Interviewer: The target is small ribosomal subunit protein uS8: MSMQDPLADMLTRIRNAQMAEKSVVSMPSSTLKVAVAKVLKDEGYIAGYQVTGEAKPSLSIELKYFEGRPVIEELKRSSRPGLRQYKAVTDLPKVRGGLGVSIVSTNKGVMTDRAARAAGVGGEVLCTVF

The starting design is a 92-residue minibinder: GEGSGLISFEEFLELLEKFMEEFIAAKEAGNDDFDPDETLEELREYLDPNDENYDRRFYWAKQLDKAFASLEAGRKALRKIRRELRKVRRAQ

The two are predicted to dock like this:
């Protein structure tokens, strides 16, 4: 029912866990979710992530707080089933003037808008983070 | 960028100070051509991820985001940056 957009579900779970001041949030794993988690980790928005289980793997994300506040201020779903957001490299959105990131699915992998510009590729804008 | 070296948190705050001074000066002059995207992207790129204060960039990102709301907000942000610079410099 609500699983038509698993990435939107991932972002909602992260937001809800942060509001509840949880250390870890878990969800069913997928290749896309893991790729997004990797970008979040590399950019310092989460403390880590782990995939466990074999038949039905679970993705656990270790949430990051600084001085009692969540590091992630805002997560927004951009592209969704039924309205995909494909952007040329020159049209990739900057989040808060570059203080945040867009996460983009490109033919070279899932990466930040900055990494996509450096690689000269556009792609599907999955979400934005601030 | 390729030409960027990593900077300390003190140097990061010095760049924030300069950025806010330029923003305030532009707003006071009625100049709406100020482009924060270039400057902000450089600031994010420069801070050393191994700096013990690396995660404080998130706090300052939020402070800058609020600062763009008005000239008054910009002046408040500049005062906060300068206060933090004094603390960092005094700690060494």
């Amino acid at each position: 029912m609500s699983m038509q957009d698993p990435l939107a579900d991932m972002l909602t779970r992260i937001r809800n866990a942060q509001m509840a001041e949880k250390s870890v949030v878990s969800m069913p794993s997928s290749t896309l979710k893991v790729a997004v988690a990797k970008v979040l980790k590399d950019e310092g928005y989460i403390a880590g992530y782990q995939v466990t289980g074999e038949a039905k793997p679970s993705l656990s994300i270790e949430l990051k707080y600084f001085e009692g506040r969540p590091v992630i201020e805002e997560l927004k779903r951009s592209s969704r089933p039924g309205l995909r957001q494909y952007k040329a490299v020159t049209d990739l959105p900057k989040v808060r003037g570059g203080l945040g990131v867009s996460i983009v699915s490109t033919n070279k992998g899932v990466m930040t808008d900055r990494a996509a510009r450096a690689a000269g590729v556009g792609g599907e804008v999955l979400c934005t983070v601030f | 960028g390729e030409g960027s070296g990593l900077i300390s948190f003190e140097e990061f705050l010095e760049l924030l100070e300069k950025f806010m001074e330029e923003f305030i000066a532009a707003k006071e002059a009625g100049n709406d051509d100020f482009d924060p995207d270039e400057t902000l992207e450089e600031l994010r790129e420069y801070l050393d991820p191994n700096d013990e204060n690396y995660d404080r960039r998130f706090y300052w990102a939020k402070q800058l985001d609020k600062a763009f709301a008005s000239l008054e907000a910009g002046r408040k942000a500049l005062r906060k940056i300068r206060r933090e610079l004094r603390k960092v410099r005094r700690a060494q």

Where do they meet?

Designer: Binder helices 2 and 3 cover the target's K94 to L99 loop and a neighbouring surface including G44, F66, V71 and F130, with charged residues such as E43, K64 and E73 nearby. All structures and binding outcomes here are computational predictions, not measurements.

Interviewer: What does L40I, in binder helix 2, do in the first round?

Designer: Predicted binding is reduced. Leucine rests against target G97 and L99, but the isoleucine variant cannot be placed reliably, so contacts offer no explanation. The start remains the parent, meaning the best design so far.

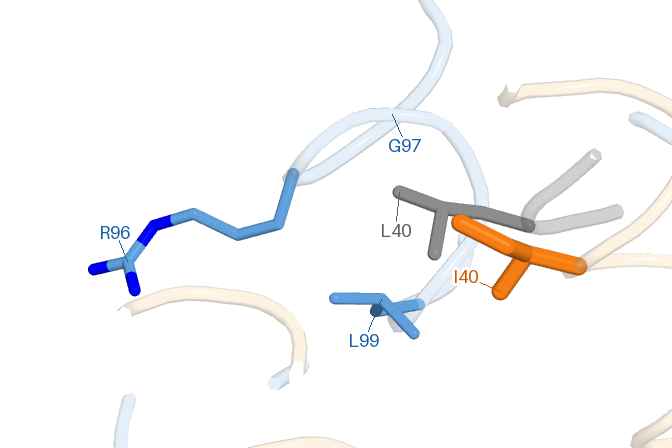
Binder L40I is shown with the old side chain gray, the new one orange, and target R96, G97 and L99 blue. Throughout, dashed lines are the polar contacts of just the one model drawn; the text goes by what most predictions agree on, which may be fewer bonds.

Interviewer: And F58M, in helix 3?

Designer: Predicted binding is greatly improved, and this becomes the parent. Phenylalanine lies against target G44, Y45 and V71, whereas methionine only grazes L99. The binder shifts: its P49 and Y54 reach target E43, and its Y59 meets target F66, while its R44 and R57 release E43 and its E45 leaves target R114. Removing the rigid ring may allow a better overall fit.

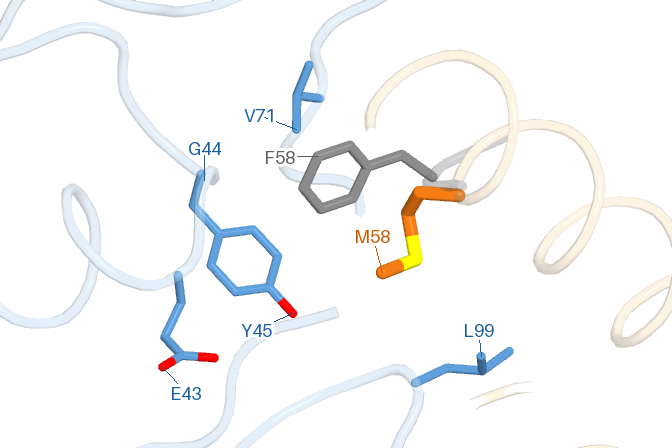
Binder F58M is shown with target E43, G44, Y45, V71 and L99.

Interviewer: What about K62R, in the same helix?

Designer: It reduces predicted binding, so lysine stays. Both side chains hydrogen-bond to the target's V71 backbone and touch E73 and F130. Polar contacts even appear elsewhere, leaving the loss unexplained.

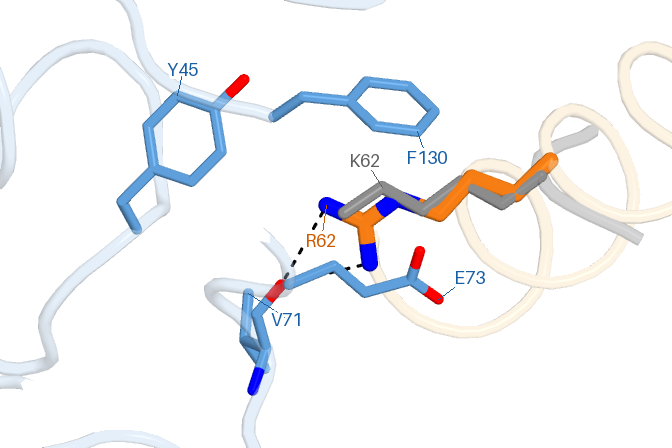
Binder K62R is shown with target V71, E73 and F130.

Interviewer: Suppose R44I in helix 2 comes with A61L in helix 3?

Designer: The pair reduces predicted binding. Isoleucine avoids arginine's like-charge encounter with target R114 and touches G98 and L99, but loses the hydrogen bond to G98's backbone. Position 61 meets target L99 either way. This round cannot separate the mutations' effects.

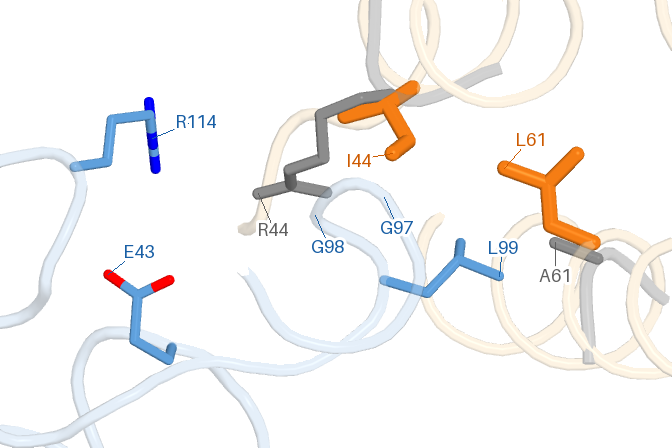
Binder R44I and A61L are shown with target G98, L99 and R114.

Interviewer: How about R44H with the loop mutation L47Y?

Designer: Predicted binding is reduced here too. Histidine trades the backbone hydrogen bond with target G98 for one to R114, and tyrosine leans on target L99, which leucine only brushes. Binder E41 also gains a salt bridge to R114. These plausible contacts don't account for the drop.

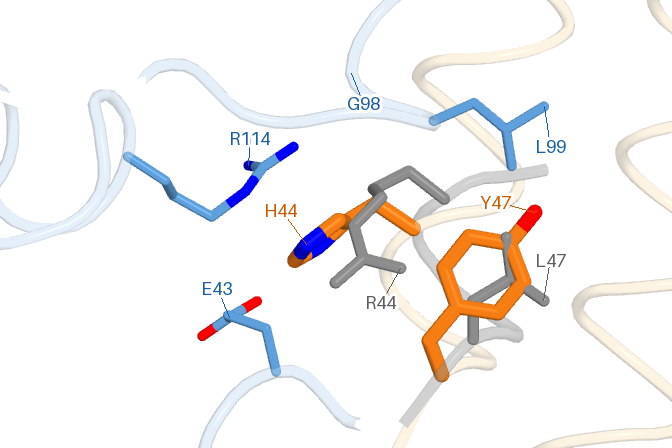
Binder R44H and L47Y are shown with target G98, L99 and R114.

Interviewer: What happens with R56V, in helix 3?

Designer: Predicted binding is essentially unchanged, and the parent stands. Either residue sits against target F66, suggesting that this contact needs no positive charge.

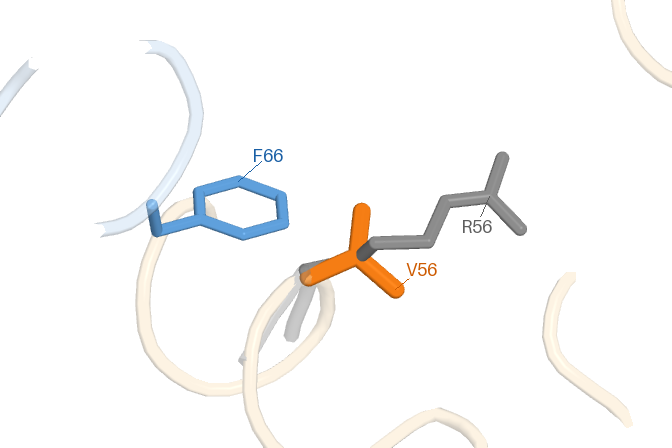
Binder R56V is shown with target F66.

Interviewer: And nearby, Y54F?

Designer: That improves predicted binding and is carried forward. Tyrosine hydrogen-bonds to the target's E43 backbone, while phenylalanine, lacking the hydroxyl, settles against G44. Glycine leaves its backbone accessible, which may suit a flat, nonpolar ring.

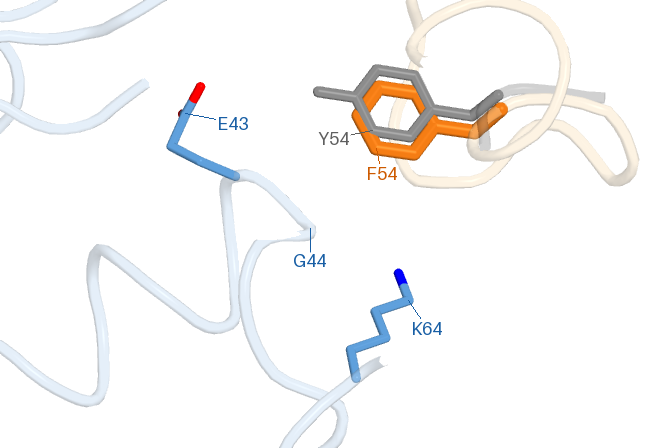
Binder Y54F is shown with target E43, G44 and K64.

Interviewer: What does D37E do in helix 2?

Designer: It leaves predicted binding about the same, so aspartate stays. Both acids merely skim target G97, and the extra length finds no new partner.

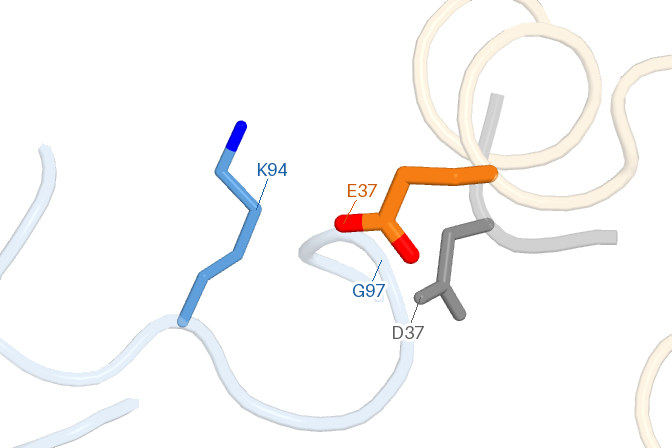
Binder D37E is shown with target K94 and G97.

Interviewer: How does K62R fare on the parent carrying F54?

Designer: Predicted binding is reduced. Arginine keeps lysine's contacts with target V71 and F130 and turns the E73 contact into a salt bridge. An added charge pair evidently doesn't guarantee a better prediction.

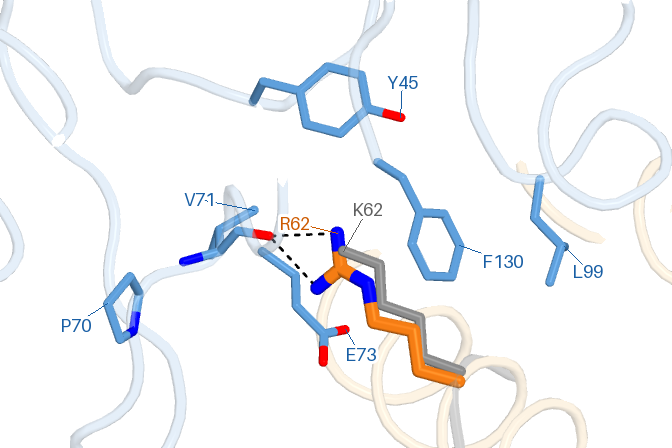
Binder K62R is shown with target P70, V71, E73 and F130.

Interviewer: What about E2P, in the binder's opening loop, together with L40I?

Designer: Together they improve predicted binding, and both enter the parent. Position 2 has no consistent target contact before or after. Isoleucine reaches target G97 as well as the L99 that leucine touches, while binder D55 gains contact with target K64, and binder Y59 hydrogen-bonds to target R69. L40I alone fares worse on the starting design, so the difference could lie in the proline, the intervening mutations, or both.

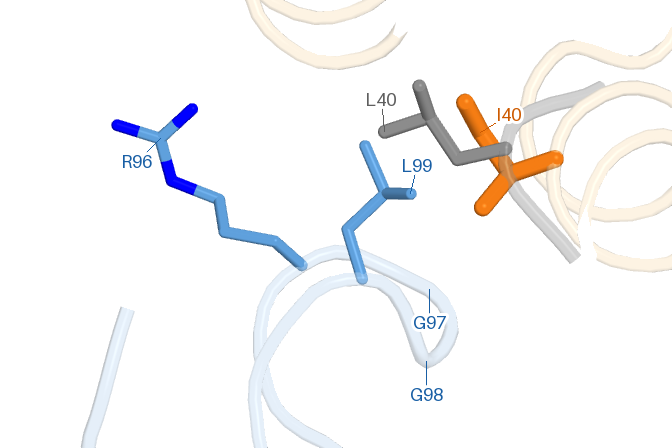
Binder L40I is shown with target R96, G97, G98 and L99.

Interviewer: And K66Y, in binder helix 3?

Designer: Predicted binding holds roughly level, and lysine is retained. Its salt bridge with target E73 becomes a hydrogen bond, and the ring lies against target R96 and F130. The added packing may just offset the lost charge pair.

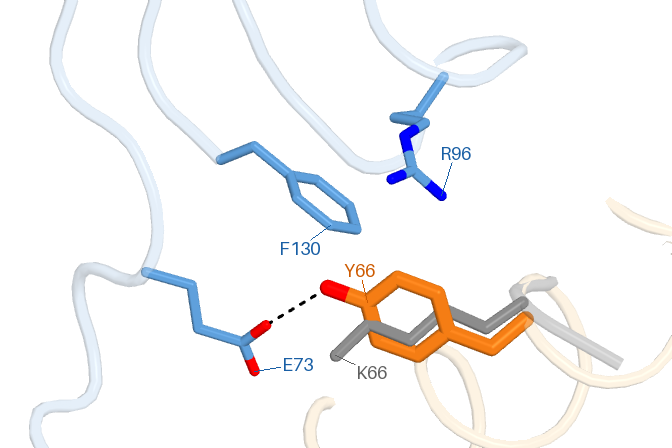
Binder K66Y is shown with target E73, R96 and F130.

Interviewer: What does K62R give with P2 and I40 in place?

Designer: Once more, reduced predicted binding. Contacts with target V71 and F130 survive, but this parent's salt bridge to E73 goes, and binder Y59 loses target R69. The contact changes differ across the three parents, so perhaps arginine's broad tip simply fits less well than lysine's compact one.

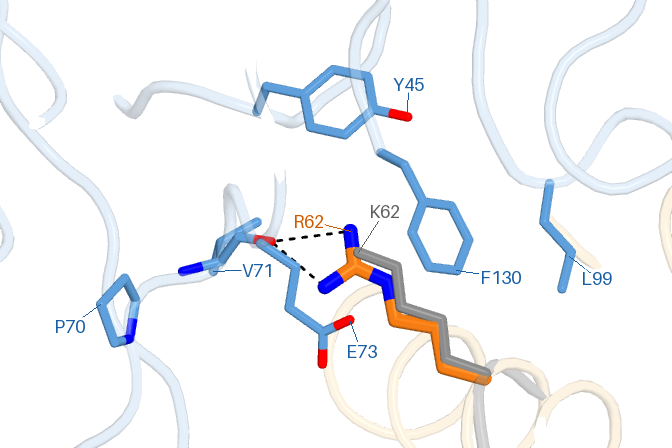
Binder K62R is shown with target V71, E73, L99 and F130.

Interviewer: How about F54L, in helix 3?

Designer: With leucine, predicted binding is reduced. It only grazes target E43 and G44, whereas phenylalanine rests on G44. That suggests the flat ring matters beyond being nonpolar.

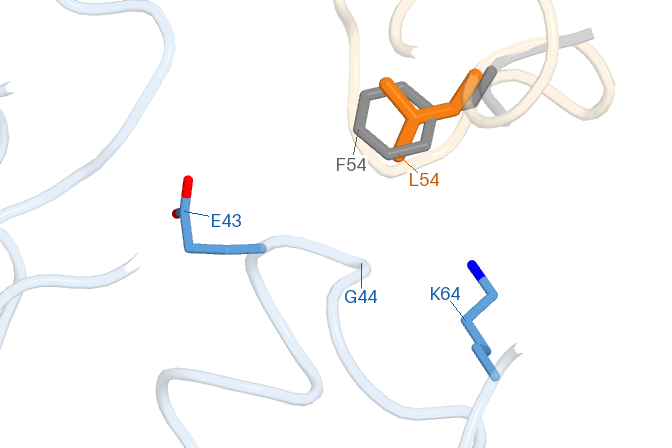
Binder F54L is shown with target E43, G44 and K64.

Interviewer: And R44A alone, in helix 2?

Designer: This mutation reduces predicted binding. Arginine lies against target R114 despite their like charges; alanine touches G98 instead, and binder D55 and Y59 lose some packing. The long side chain may help hold the binder's orientation, outweighing any repulsion.

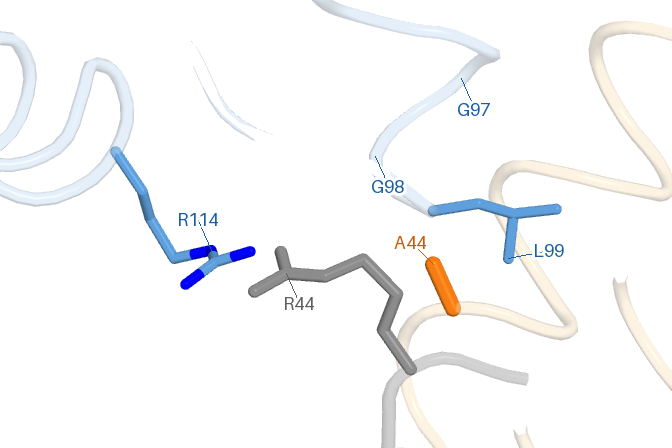
Binder R44A is shown with target G97, G98, L99 and R114.

Interviewer: What about A61L by itself, in helix 3?

Designer: Predicted binding is reduced. Both residues contact target L99, but with leucine, binder M58 and K62 also meet L99 while binder I40 loses it. The extra bulk probably disturbs how the helices share that side chain.

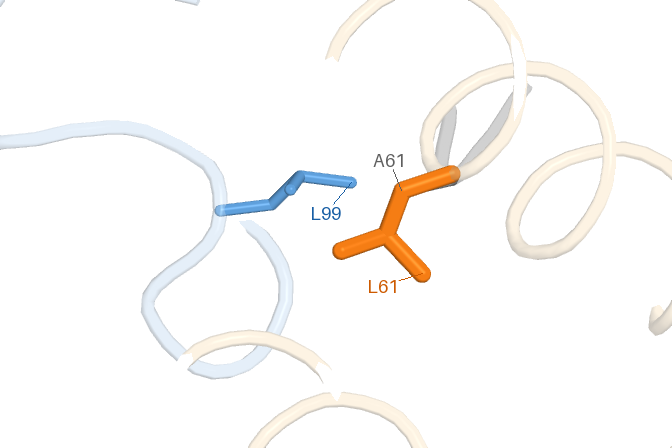
Binder A61L is shown with target L99.

Interviewer: And D55T, in the same helix?

Designer: There is little change in predicted binding, so the parent stays. Threonine keeps the contact with target F66 but gives up the salt bridge to K64, and binder K62 loses its bridge to target E73. Neither charge pair appears essential.

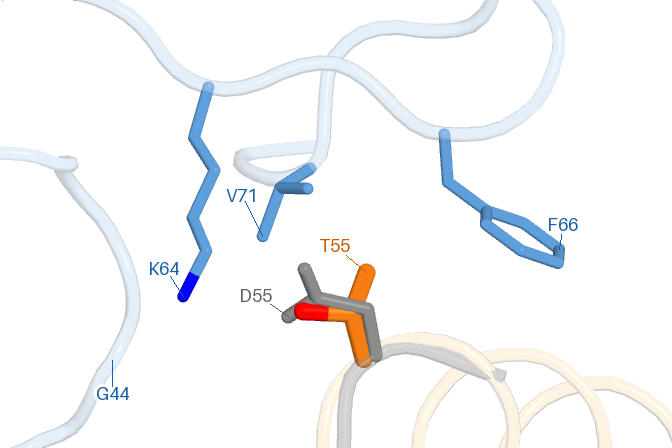
Binder D55T is shown with target K64 and F66.

Interviewer: Which design ranks highest overall?

Designer: The one carrying E2P, L40I, Y54F and F58M, with predicted binding greatly improved over the start: GPGSGLISFEEFLELLEKFMEEFIAAKEAGNDDFDPDETIEELREYLDPNDENFDRRMYWAKQLDKAFASLEAGRKALRKIRRELRKVRRAQ

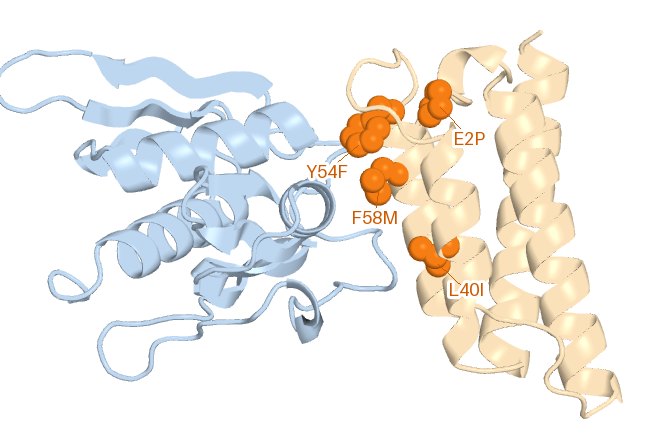
The final complex shows the target pale blue and the binder pale orange, with the E2P, L40I, Y54F and F58M side chains as orange spheres.

Interviewer: So what does this target want from a binder?

Designer: The predictions favor nonpolar contacts of the appropriate size: a small A61 against target L99, a ring without a hydroxyl at binder 54 against target G44, and flexible methionine over phenylalanine at binder 58. Binder I40 covers target G97 and L99, though it is favored only alongside the other retained mutations. Binder Y59 spans target F66 and R69, and binder P49 rests on target E43.

Among the binder's charged residues, they favor lysine at 62, by target V71, E73 and F130, and a long arginine at 44. Binder E41, D65 and K66 pair with target K94, R96 and E73 respectively, although the first two go untested. Binder positions 37, 55, 56 and 66 tolerate the replacements tried. The predictions argue against arginine at 62, leucine at 54 or 61, and trimming 44 to alanine.